Designing a minibinder against a DUF4145 domain-containing protein

The target was a DUF4145 domain-containing protein from Rhodobacterales.

Target sequence: MMRRLAEVLIIDAYTFRSADDLIRDGDGNLKMMNGLLNEIKSGRTFKLSRNAPKFLEDLKLLGDTAAHSRNYITKKRDIDEFSLKFRMLIEELINLS

Starting binder: DEEEEEEEAEELKAEFLEAVDAAIDDWERIAEEILEDGDDDPESRERAANAFHNLMSVAAGLFRAFNRRFRKRFPAGRRFRRRRARRRRRNQ

All structures, and every gain, loss or tie described here, were computed rather than measured.

The first step was I24F+D39T+R45K+F52V. Binder I24 had touched target S83, F86 and R87, D39 and R45 had met target R70, and F52 had nestled among target L62, S69, Y72, I73 and F82. The resulting complex was likely far looser than the starting one. No reliable pose emerged, though valine probably underfilled the space F52 had occupied.

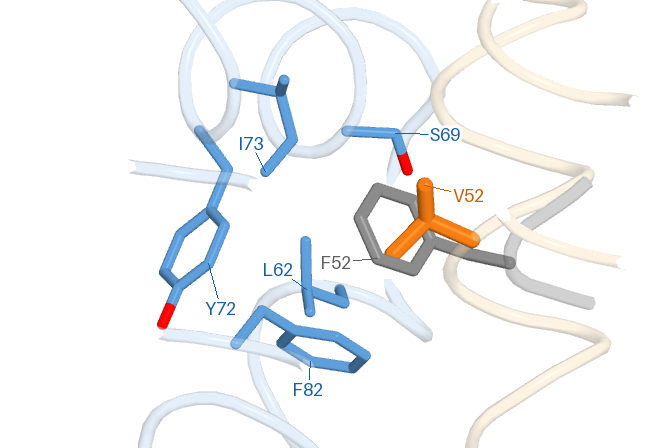
F52V on the earlier pose near target L62, S69, Y72, I73 and F82, with the old side chain gray, the new one orange and target residues blue. Only one of the repeated predictions is pictured each time, with dashes for its possible hydrogen bonds; a bond that most other predictions lack is treated as absent in the text.

In E32S+L55A, binder E32 had formed a salt bridge with target K76, and L55 had rested on target F82 and F86. Per the model, binding moved downward. The pose shifted, S32 only grazed the target and A55 lost steady contact, suggesting that both side chains were too short.

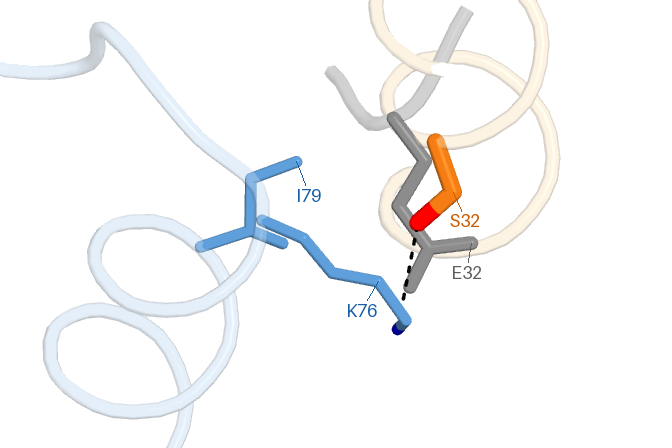
E32S with target K76 and I79.

Next came L17Y+M56F+A59R+F63Y. Binder L17 had touched target E91 and I94, M56 target L5, L59 and L62, A59 target F86, and F63 target L9, D12, L93 and I94. These edits greatly weakened predicted binding. The binder adopted a different pose, with none of the four in steady contact. Their combined bulk may have crowded the interface.

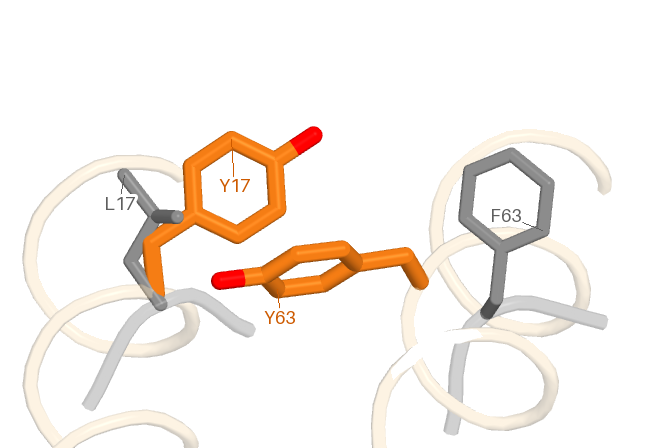
F63Y and L17Y, with the old binder laid onto the new pose.

E28W+M56V replaced binder E28, which had contacted target I79, S83 and R87, and M56, which had lain against three target leucines. The modelled complex was much less stable. W28 met target I79 and D80 but gave up a hydrogen bond and a salt bridge, while V56 reached only target L5. Either loss could have contributed.

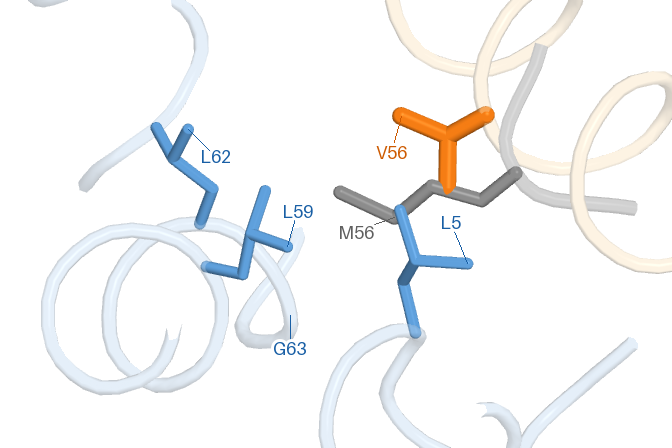
M56V with target L5, L59, L62 and G63.

L17M+S44Y+A48L+A49V changed binder L17, beside target E91 and I94, S44 and A48, both at target R70, and A49, on target A66. Predicted binding was roughly preserved, and the edits were not kept. M17 retained leucine's partners and added target R87, Y44 and L48 met target I73, and V49 stayed on A66. These sites apparently had room for other side chains.

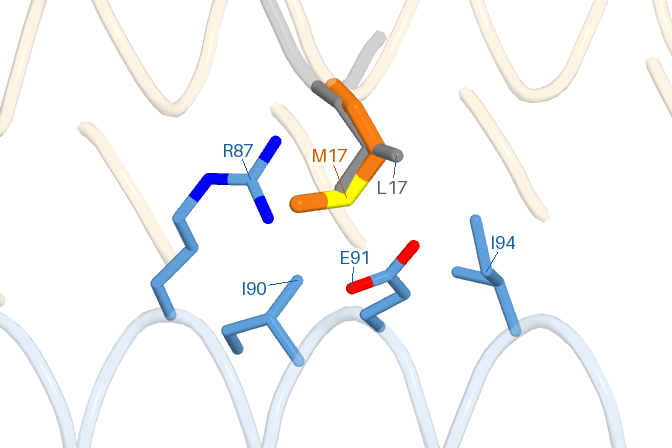
L17M with target R87, I90, E91 and I94.

L17Q+D25E+W27S+A31S involved binder L17 again, D25, which had paired with target R87, W27, which had covered target I73, I79 and F82, and A31, also on I79. Computed affinity turned out far lower. There was no dependable pose to inspect, but three polar replacements probably left hydrophobic target surface poorly covered.

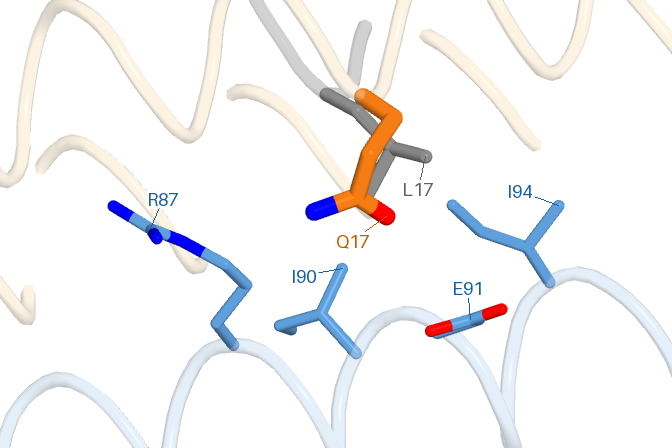
L17Q with target R87, I90, E91 and I94.

In D21M+F52W, binder D21 had made a salt bridge with target R87, and F52 had filled the pocket beside target Y72. The complex was likely much looser than with the running best. In a shifted pose, M21 touched R87 without the charge pairing, and W52 met target M2, F82 and F86. Tryptophan may have been too large for the original pocket.

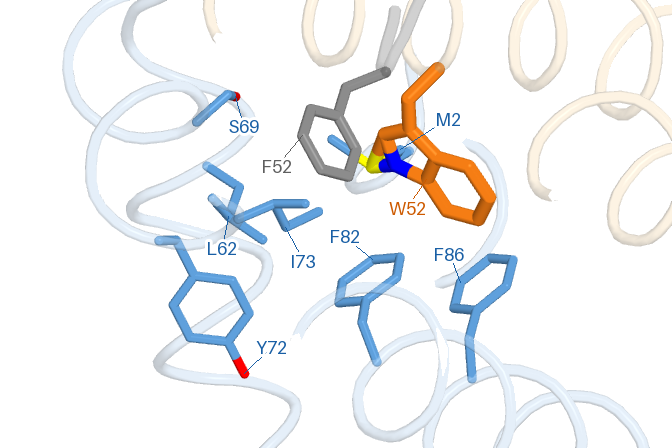
F52W with target M2, L62, Y72, I73, F82 and F86.

W27E+E32P replaced the binder tryptophan over target I73, I79 and F82 and the glutamate paired with target K76. Modelled binding fell sharply, and no pose could be trusted. A charge against hydrophobic surface and a proline within the first helix were both plausible causes.

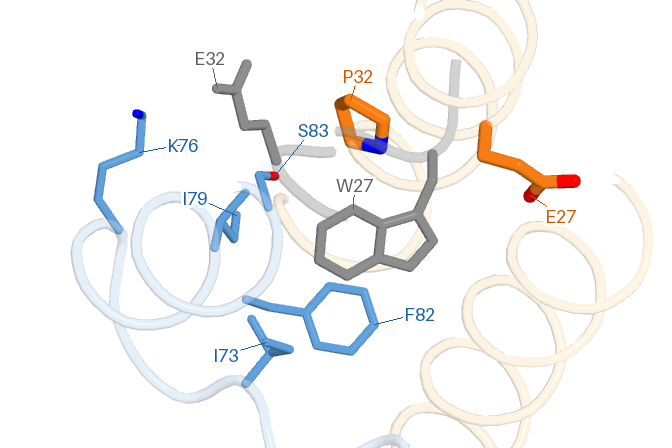
W27E and E32P on the earlier pose, with target I73, K76, I79 and F82.

In K13S+E46K, binder K13 had touched target I94 and hydrogen-bonded to N95, while E46 had only brushed target A66. The pair greatly weakened predicted binding. The pose shifted, S13 lost steady contact and K46 lay against target R70. Bringing two positive side chains together may have been costly.

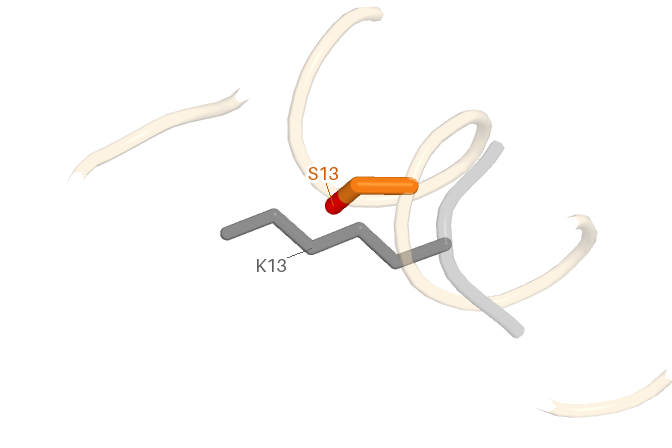
K13S, with the old binder laid onto the new pose.

F63Y+A76I changed binder F63, which had sat against target L9, D12, L93 and I94, and A76, which had made no lasting contact. The modelled complex was more stable, and this became the running best. Y63 touched target L5, V8, L9 and I94 and hydrogen-bonded to D12, while binder I76 and F80 reached target F16. Tyrosine seemed to suit a hydrophobic patch with an acidic rim, though the third helix's new contacts could equally have helped. The earlier setback involving F63Y therefore probably reflected its companion edits.

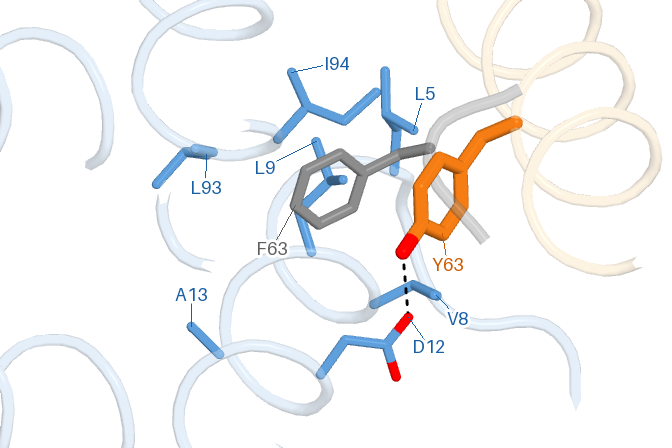
F63Y with target L5, V8, L9, D12, L93 and I94.

D21E+I24M+D39N+Y63V was built on that design. Binder D21 and I24 had met target R87, D39 had bonded through its backbone to target R70, and Y63 had spanned the patch at target D12. Predicted binding was severely impaired. Without a credible pose the cause stayed uncertain, although valine could supply neither tyrosine's ring nor its hydroxyl.

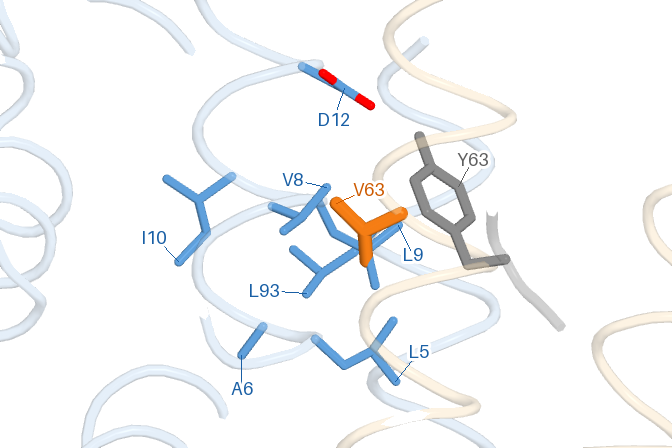
Y63V on the earlier pose, with target L5, V8, L9 and D12.

In I24L+W27L+E28Y+R45I, binder I24 had touched target S83, F86 and R87, W27 target I79 and F82, E28 target I79 and S83, and R45 target A66, A67 and R70. Expected affinity turned out far lower. As the pose shifted, L24 traded R87 for F82, L27 kept only F82, Y28 only I79 and I45 only R70. Hydrophobic character alone apparently could not replace the original shapes and the hydrogen bond to S83.

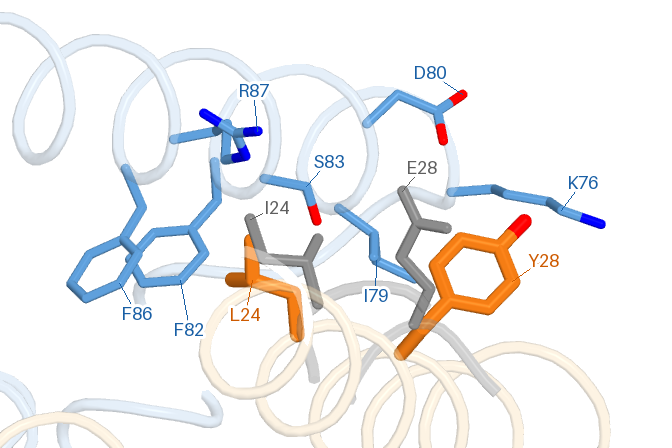
I24L and E28Y with target I79, F82, S83, F86 and R87.

D39P+R45K+A60E+R78L followed. Binder D39 and R45 had contacted target R70, A60 had touched target L5, and R78 had lacked a steady partner. The complex was likely tighter than with the running best, and all four edits were carried forward. P39 rested on target T74, and K45 kept R70 while hydrogen-bonding to target N71. E60 merely skimmed the target, and L78 made no steady contact. Proline may have steadied the binder's loop, helping nearby I34 and L35 settle on target I73, but no edit was tested alone.

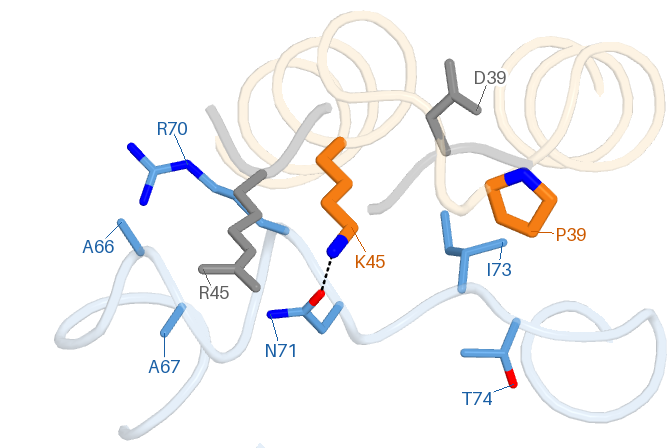
R45K and D39P with target A66, R70, N71, I73 and T74.

D41S+R86S changed two binder residues with no lasting target contact. Per the model, binding moved neither up nor down appreciably, and the running best stayed. Neither serine engaged the target, which probably explained the tie despite some rearranged contacts elsewhere.

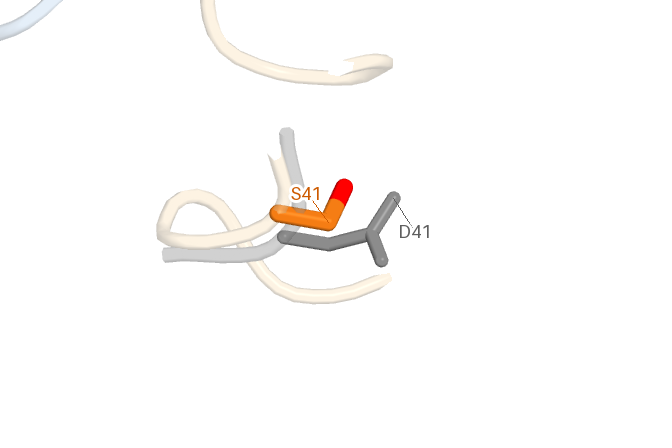
D41S, with no target residue close enough to be drawn.

In I24V+L55Q, binder I24 had lain on target S83, F86 and R87, and L55 on target F82 and F86. The edits greatly weakened predicted binding. The pose shifted, and V24 kept all three partners while Q55 held none. As with L55A, losing the leucine against two aromatic rings seemed the likelier problem.

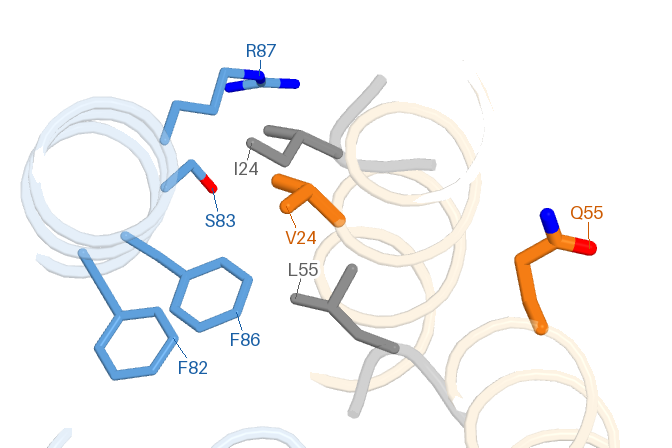
I24V and L55Q with target F82, S83, F86 and R87.

A31L+F52D+M56Q+F66W altered binder A31 on target I79, F52 in its pocket, M56 on target F86 and F66 on target I94. The computed complex was far less stable. L31 and W66 kept their partners in a shifted pose, but D52 and Q56 moved to target M1. Polar groups probably suited the hydrophobic center poorly.

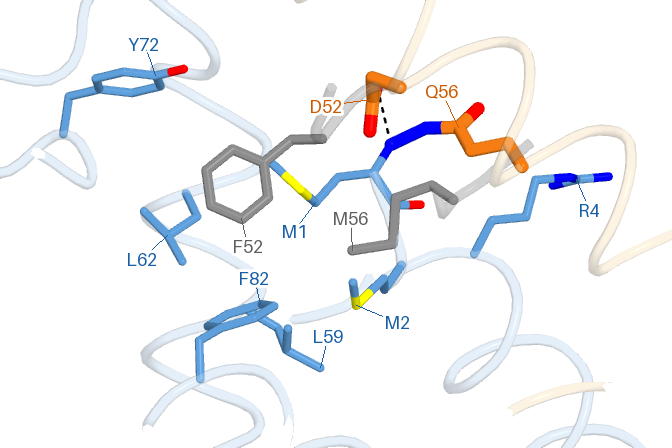
F52D and M56Q with target M1, L59, L62, Y72 and F82.

The best design overall carried D39P+R45K+A60E+F63Y+A76I+R78L. It was predicted to bind far better than the start, with a confidently modelled interface.

Final binder: DEEEEEEEAEELKAEFLEAVDAAIDDWERIAEEILEDGPDDPESKERAANAFHNLMSVAEGLYRAFNRRFRKRFPIGLRFRRRRARRRRRNQ

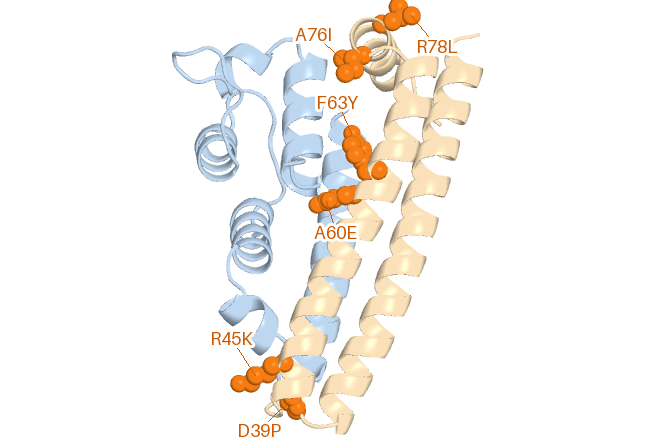
The final complex, with the target pale blue, the binder pale orange and side chains that differ from the start as orange spheres.

Because edits always came in groups, single-position preferences remained inferences. The predictions favored a hydrophobic core shaped to the target: binder W27 over target I73, I79 and F82, F52 in the pocket beside target L62 and Y72, and I24, L55 and M56 on target F86. Every step that changed one of these fared worse. Binder position 17 took leucine or methionine against target I94.

Around that core, the predictions favored binder Y63 bonding to target D12, I76 on target F16, P39 on target T74 and K45 reaching target N71. They also favored keeping acidic binder residues at 21, 32 and 46, opposite target R87, K76 and R70. The changes to avoid were shrinking the core side chains or making them polar, enlarging several at once, and putting proline within the first helix.